A nanobody interface with the mismatch endonuclease Vsr

A helical leucine, lying between a glutamate and a glutamine on the protein surface, marked the site examined here on Vsr, a bacterial DNA mismatch endonuclease. No experiments were performed, and all structures and effects described were computational predictions.

Target sequence: MADIKGKDTKPEMILRKGLHRLGFRYRLHDRNLPGKPDMVFPRYKAVIFAYGCFWNGHSCHLFKWPSSSEEIWHTKIERNMKVDKQNIIWLQEMGWRTGIVWECALKGKYKINREEVIELCAQWLQTTDMTSIEIGGQC

Starting nanobody sequence: DVQLVESGGGLVQPGGSLRLSCAASESIDRRKLMAWYRQGPGEQRELVAVILGEHHTLYADSVKGRFTISRDNAKNMVYLLMSNLRPEDTAVYYCNRTRKDPWGQGTQVTVSS

Here is the predicted structure of the unmutated complex.
């Protein structure tokens, strides 16, 4: 459970290493921005979040509502979903472009080739006429 | 290197529709990203639409809801269906996998009011 949400999750590291290899430079977990985005790209006025599907309540094959102690877990997951949405809204109001890459895009049955995910992020970063991007697995 | 040939452009009135085609010289792996780009007069080439896999599509904000990207891997084709066209959509349109292939000549779309 604890290893699903951390600063340096496996999906986050895949993205960081891939984008750095392509020549992108970024700041990590800027505390002054809503949601402390996993990567901050000031040159492109953009941020990228690497979301865990369980803790952030992604509607995909990796997420299932917990069956026991349901009220407690539902409250925690629903709070995370609400906070995530609000952070995106605040970032966009501040003029930031926002990208989300879900865990299921990089792990599991419906994962996308990691090089394609990295390249899509790179193209999105360079495209100002694309305010947001959300990349999940290919269900 | 994959060679890509764009076609289907033309002159249309605002509100019109066009279907662009992109023929690839070799089989397109359905797991690979395919994209349409456009370049207006005096502008840089910009991403318009992306298809990854069979159904994962992304669009520039300015074309969302009006353009549809699709692919037919058996025919090595990628398509861009453009509807409700505006003068601002005037550009040369190109297809490419990720800017890694040689660019084709593109196909001109002109929307004249």
């Amino acid at each position: 459970m604890a290893d699903i949400k951390g600063k340096d999750t496996k999906p986050e590291m895949i993205l960081r290493k891939g984008l750095h290899r392509l020549g992108f430079r970024y700041r990590l977990h800027d505390r002054n921005l809503p949601g402390k985005p996993d990567m901050v790209f000031p040159r492109y006025k953009a941020v990228i979040f690497a979301y865990g599907c369980f803790w952030n309540g992604h509607s995909c094959h990796l997420f299932k509502w917990p069956s026991s102690s349901e009220e407690i877990w539902h409250t925690k997951i629903e709070r995370n979903m609400k906070v995530d949405k609000q952070n995106i809204i605040w970032l966009q109001e501040m003029g930031w472009r926002t990208g989300i890459v879900w865990e299921c895009a990089l792990k599991g049955k419906y994962k996308i080739n990691r090089e394609e995910v990295i390249e899509l992020c790179a193209q999105w970063l360079q495209t100002t006429d694309m305010t947001s991007i959300e990349i999940g697995g290919q269900c | 290197d994959v060679q890509l040939v764009e076609s289907g452009g033309g002159l249309v009135q605002p509100g019109g529709s066009l279907r662009l085609s992109c023929a690839a010289s070799e089989s397109i792996d359905r797991r690979k990203l395919m994209a349409w780009y456009r370049q207006g007069p005096g502008e840089q080439r910009e991403l318009v639409a992306v298809i990854l896999g069979e159904h994962h599509t992304l669009y520039a904000d300015s074309v969302k809801g009006r353009f549809t990207i699709s692919r037919d891997n058996a025919k090595n084709m990628v398509y861009l269906l453009m509807s409700n066209l505006r003068p601002e959509d005037t550009a040369v349109y190109y297809c490419n996998r990720t800017r890694k292939d040689p660019w084709g000549q593109g196909t001109q779309v002109t929307v004249s009011s």

Residues were numbered sequentially along each chain, without an antibody numbering scheme. Initially, binder Leu33, Val50 and Leu58 surrounded target Leu120, while binder Lys32 formed a salt bridge with target Glu116. The nanobody framework engaged target Gln123 and the loop from Asp129 to Thr131. Every mutation was made in the nanobody, and each mutant was compared with the baseline, the best design up to that point.

(1) The model suggested that Leu58→Gln + Tyr59→Arg hindered recognition of the target. In the baseline, CDR2 residue Leu58 rested against target Leu120 and Ile133, while Tyr59 only grazed target Met130. The mutant could not be placed reliably, so its contacts offered no explanation.

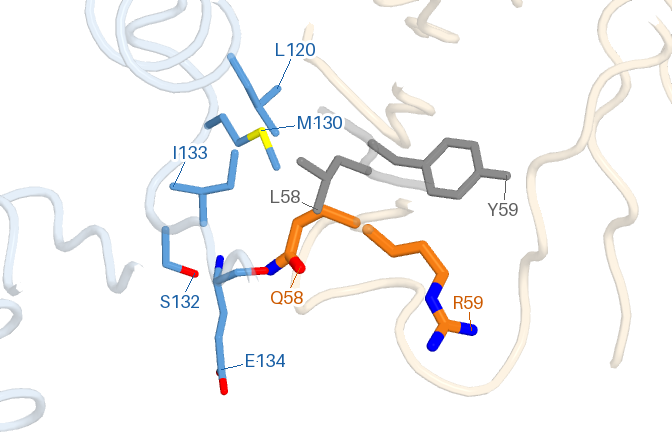
Leu58→Gln + Tyr59→Arg near target Leu120, Met130 and Ile133, with old side chains in gray, new ones in orange and target residues in blue. The close-ups each come from a single predicted structure, whose polar contacts are dashed; the description keeps to bonds found in a majority of the models.

(2) When the binder was altered by Leu58→Asn, its predicted grip tightened greatly. Asparagine gave up target Leu120 but kept Ile133 and hydrogen-bonded to the backbone of Glu134. Its short amide probably suited the exposed backbone of this strand, to which leucine's side chain could not hydrogen-bond. Binder Tyr37 and Leu52 gained packing against target Gln123 and Ile135, respectively, although the Lys32 salt bridge disappeared. This mutant became the baseline.

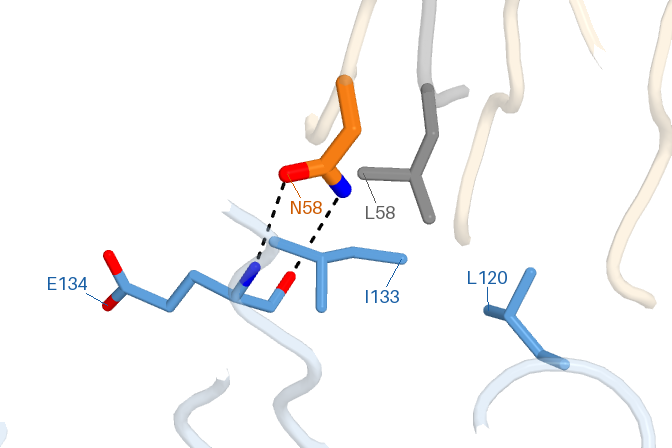
Leu58→Asn beside target Leu120, Ile133 and Glu134.

(3) Following Arg31→Lys + Leu33→Arg + Val50→Thr, the target was expected to be bound far worse than by the baseline. Arg31 in CDR1 had hydrogen-bonded to the backbone of target Lys109, while Leu33 and Val50 had covered target Leu120. No dependable pose emerged. Placing charged and polar groups against that leucine may have been costly, but the three effects were inseparable.

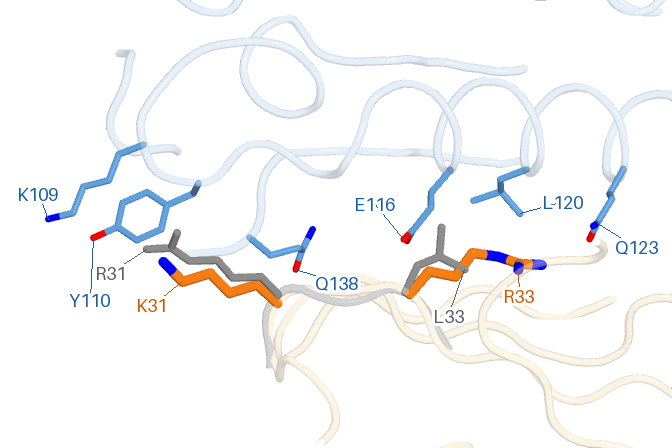
Leu33→Arg and Arg31→Lys, overlaid on the baseline pose, near target Lys109, Glu116 and Leu120.

(4) For Leu33→Met + Leu52→Phe, predicted binding deteriorated sharply. The nanobody adopted a different pose, with Met33 leaving target Glu116 and Leu120 for Gln123, Trp124 and Met130. Position 52 moved from target Ile112 and Ile135 onto the helix around Leu120. Both replacements were hydrophobic, suggesting that shape mattered as well as nonpolar character.

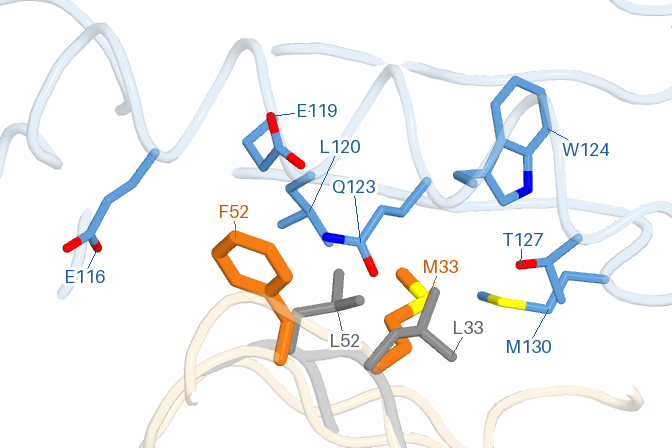
Leu52→Phe + Leu33→Met near target Leu120, Gln123 and Trp124, with the previous binder overlaid on the new pose.

(5) The net result of Leu52→Lys + Asn58→Met + Arg97→Asn was much poorer predicted binding. The binder's position was left uncertain. Lysine introduced charge where leucine had met target Ile112 and Ile135, and methionine lacked the amide that had suited the Glu134 backbone; either could have contributed. Arg97 in CDR3 had only brushed target Glu116.

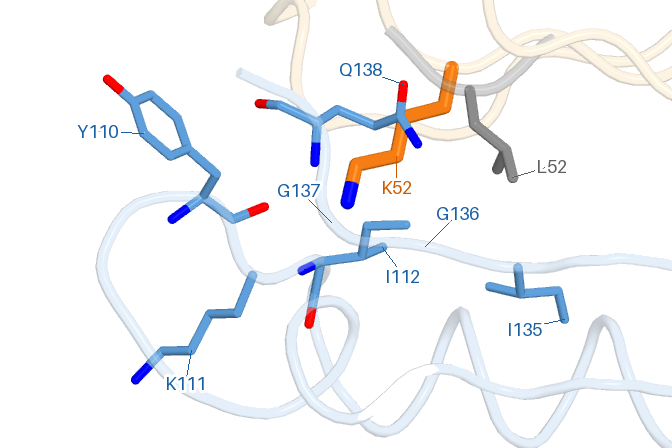
Leu52→Lys, superimposed on the baseline pose, near target Ile112 and Ile135.

(6) Modelling indicated that Leu52→Ile + His56→Asn enhanced recognition. Ile52 retained the packing against target Ile112 and Ile135. His56 had packed against and hydrogen-bonded to target Glu134 and Gln138, whereas Asn56 bonded to the Gly136 backbone. Better fit, whether of the branched isoleucine or the smaller amide, may have outweighed the lost contacts. Both mutations were carried forward.

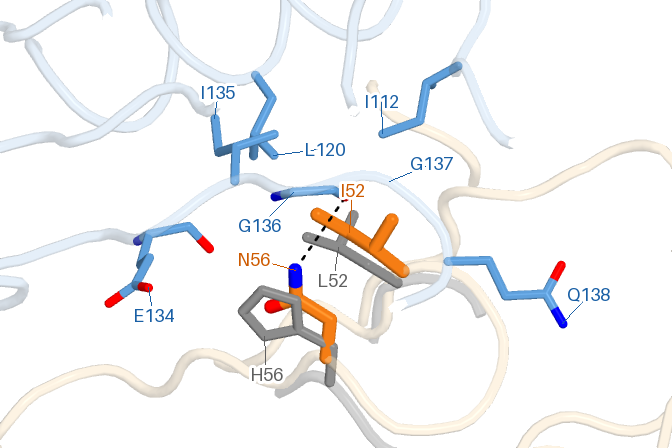
Leu52→Ile + His56→Asn beside target Ile112, Ile135 and Gly136.

(7) With Gly53→Asn, the modelled grip stayed essentially as it was. This CDR2 position had skimmed target Gln138, and asparagine added only a glancing contact with Cys139. There was apparently room for a side chain, but no firm interaction formed, and glycine was retained.

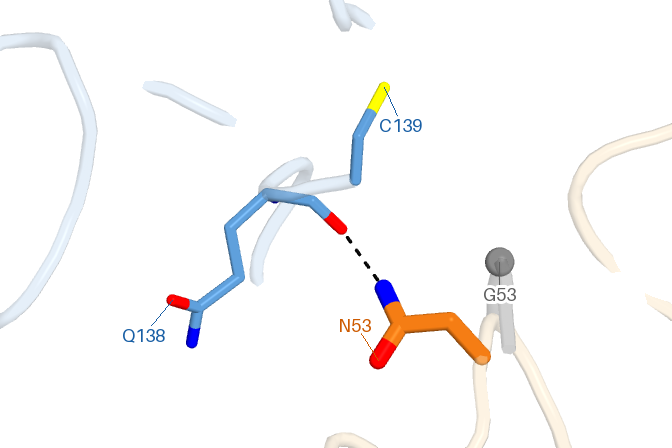
Gly53→Asn near target Gln138 and Cys139.

(8) After Ile52→Trp + Thr98→Ser + Lys100→Tyr, binding was predicted to be far weaker. Trp52 reached additional target residues, including Leu120 and the Gly136 backbone, but binder Asn58 switched its hydrogen bond from target Glu134 to Ser132. In CDR3, Ser98 lost threonine's packing against target Glu119 and Leu120 and its hydrogen bond to Gln123, while position 100 lost Glu116. The Lys32 salt bridge returned, yet evidently could not compensate for the other changes.

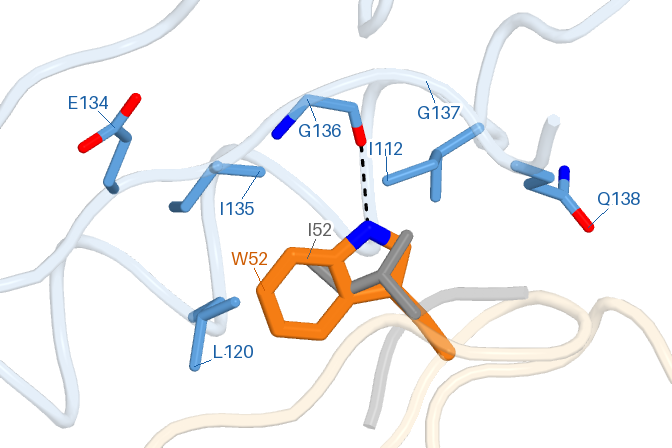
Ile52→Trp among target Ile112, Leu120, Ile135 and Gly136.

(9) In the case of Val50→Ala + Asn56→Leu + Asn58→Arg, computed binding declined. Alanine scarcely reached target Leu120, and Leu56 exchanged the Gly136 hydrogen bond for packing against target Ile112 and Gln138. Arg58 preserved the bond to the Glu134 backbone, but the pose shifted and binder Ile52 lost target Ile135. That bond and a restored Lys32 salt bridge were therefore insufficient to maintain the baseline fit.

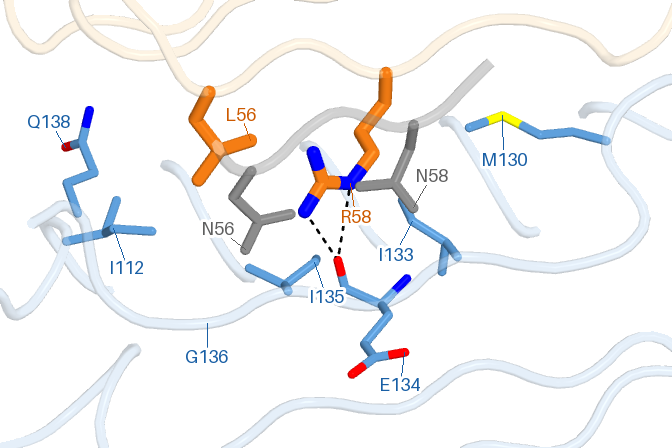
Asn58→Arg and Asn56→Leu near target Ile112, Met130, Glu134 and Gln138.

(10) Overall, Val50→Gln + Asn58→Met gave much poorer predicted binding. No trustworthy arrangement of the complex was obtained. Glutamine put a longer, polar group where valine had met target Leu120, and methionine removed the amide beside target Glu134. Both mutants containing Met58 fared badly, although neither tested it alone.

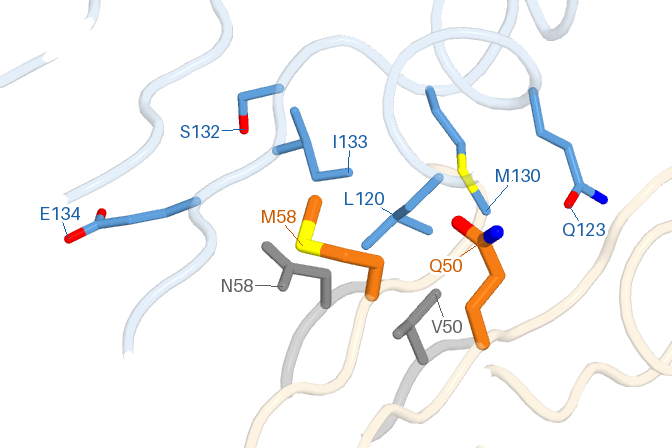
Asn58→Met + Val50→Gln near target Leu120, Ile133 and Glu134.

(11) The model suggested that Val50→Ile + Ile52→Phe + Asn56→Lys impaired recognition. Ile50 added target Met130 to its Leu120 contact, and Phe52 added Gly136 to the two target isoleucines. Lys56 hydrogen-bonded to the backbone of target Gly137 instead of Gly136. These contacts did not readily explain the decline, though three enlarged side chains may have crowded CDR2.

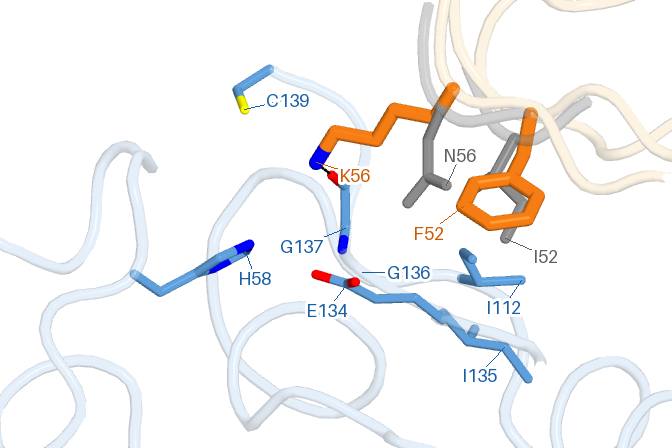
Ile52→Phe and Asn56→Lys near target Ile112, Ile135, Gly136 and Gly137.

(12) Altering the binder by Gly53→Ala + Lys100→Arg left its predicted grip about the same. Ala53 lost the faint contact with target Gln138, and Arg100 did not sustain lysine's packing against target Glu116. Both contacts therefore appeared dispensable, and the baseline stood.

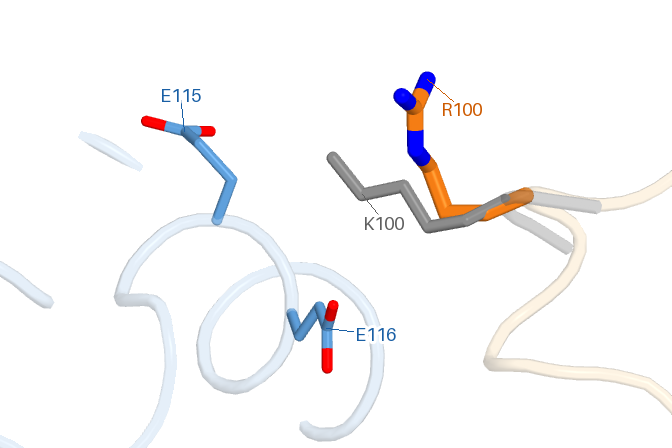
Lys100→Arg near target Glu115 and Glu116.

(13) Following Lys32→Ala + Gly53→Ser + Thr98→Leu, the target was expected to be bound better. Leu98 kept threonine's contacts with target Glu119 and Leu120, and the backbone hydrogen bond to Gln123, while extending to Glu116. Its larger nonpolar surface plausibly suited the leucine and the glutamates' aliphatic stems. Ala32 relinquished target Ile112, whereas Ser53 settled against Gln138. The backbones of binder Arg31 and Ile52 also bonded to that glutamine, and Ile52 reached Leu120. No mutation could be credited individually, and all three entered the baseline.

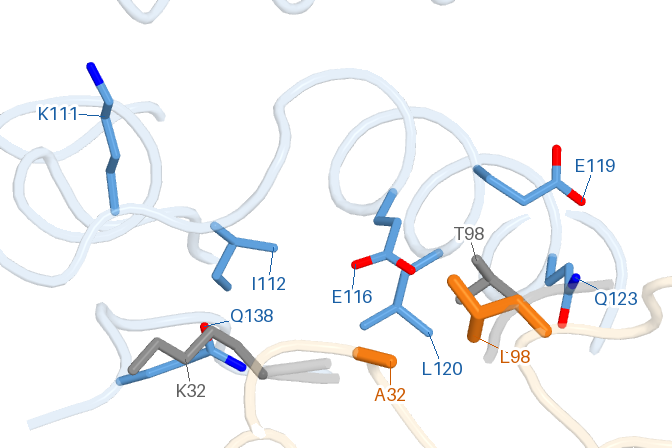
Thr98→Leu and Lys32→Ala near target Ile112, Glu116, Glu119, Leu120 and Gln123.

(14) For the reversion Asn56→His, predicted binding remained much as before. Histidine kept the hydrogen bond to the target Gly136 backbone and added one to Glu134, while binder Ile52 lost target Leu120. Asparagine was retained, but the tie hinted that Ile52 had mattered more in the sixth mutant, albeit in a different background.

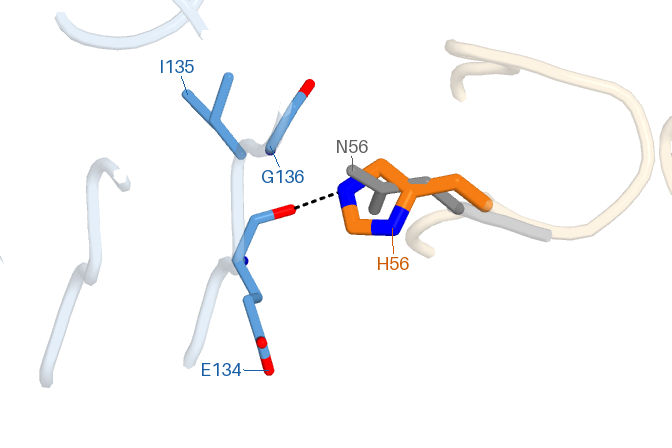
Asn56→His beside target Glu134, Ile135 and Gly136.

(15) On balance, Arg31→Ile + Leu33→Ile + Thr57→Pro left modelled binding largely unaffected. Position 31 lost its hydrogen bond to target Gln138, and position 57 had no lasting contact in either form. Ile33 still covered target Glu116 and Leu120, while binder Ala32 took over its contact with target Ile112. Although Ile52 lost contacts and Asn56 changed backbone partner, the rearrangements apparently offset one another. The baseline was kept.

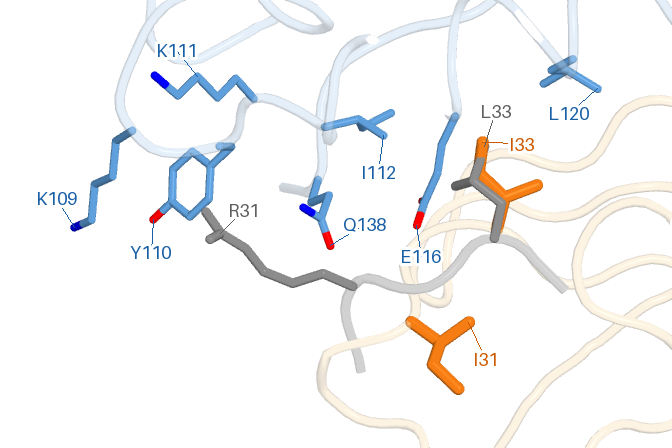
Leu33→Ile and Arg31→Ile near target Ile112, Glu116, Leu120 and Gln138.

(16) Modelling indicated that Leu98→Phe did not appreciably affect recognition. The ring lay against the same stretch of target helix, but the backbone hydrogen bond to Gln123 gave way to packing. Binder Arg99 gained a salt bridge with target Glu116. This position seemed to accept either large hydrophobic residue, and leucine remained.

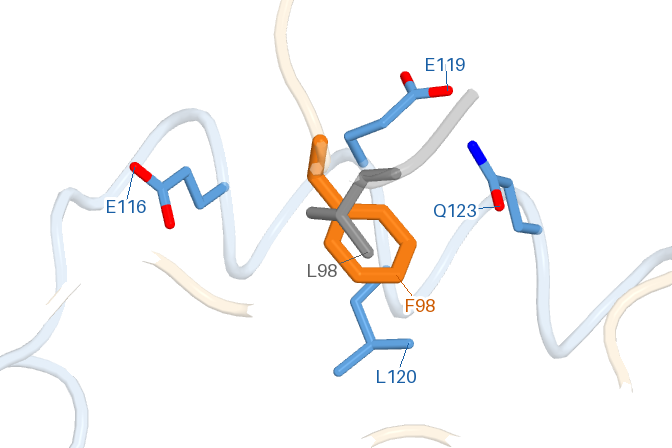
Leu98→Phe against target Glu116, Glu119, Leu120 and Gln123.

(17) With Val50→Ile alone, the predicted grip was essentially unchanged. Isoleucine met target Leu120 just as valine had, so its extra carbon was tolerated without evident benefit. This made it an unlikely sole cause of the eleventh mutant's decline. Valine was kept.

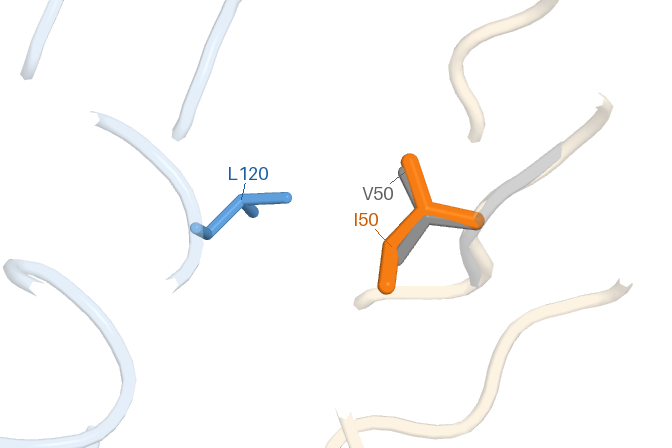
Val50→Ile beside target Leu120.

The best design overall was the thirteenth mutant, carrying Lys32→Ala + Leu52→Ile + Gly53→Ser + His56→Asn + Asn58 in place of leucine, together with Thr98→Leu. Its interface was modelled with confidence, and its predicted binding far exceeded that of the starting nanobody.

Final nanobody sequence: DVQLVESGGGLVQPGGSLRLSCAASESIDRRALMAWYRQGPGEQRELVAVIISEHNTNYADSVKGRFTISRDNAKNMVYLLMSNLRPEDTAVYYCNRLRKDPWGQGTQVTVSS

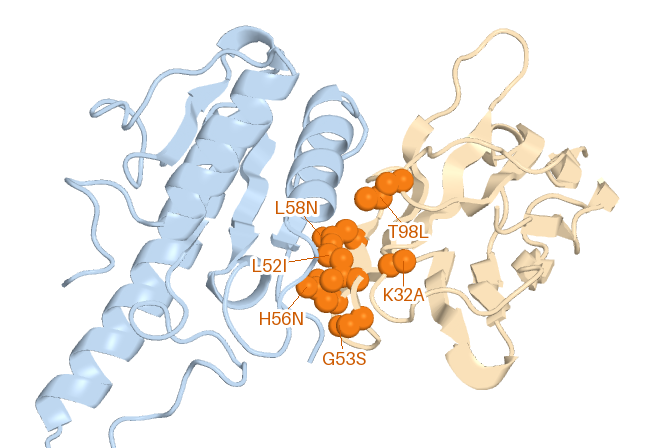
The final complex, with the target in pale blue, the binder in pale orange and side chains differing from the start as orange spheres.

The predictions favored a hydrophobic cover over target Leu120 and its neighbors: leucine or isoleucine at binder position 33, valine or isoleucine at 50, isoleucine at 52, and leucine or phenylalanine at 98. Beside this patch, they favored side chains able to hydrogen-bond to the target backbone, above all Asn58 at Glu134, with asparagine or histidine at 56 reaching Gly136. The framework, never varied at these positions, completed the interface through Tyr37 at target Gln123 and through Leu47 and residues 60 to 62 at the Asp129 to Thr131 loop.

Binder positions 31, 53 and 57 appeared permissive, and salt bridges to target Glu116 offered no evident advantage. The predictions argued against polar or charged residues at 33 and 50, aromatic or charged residues at 52, and methionine at 58, although each of these was tested only alongside other mutations.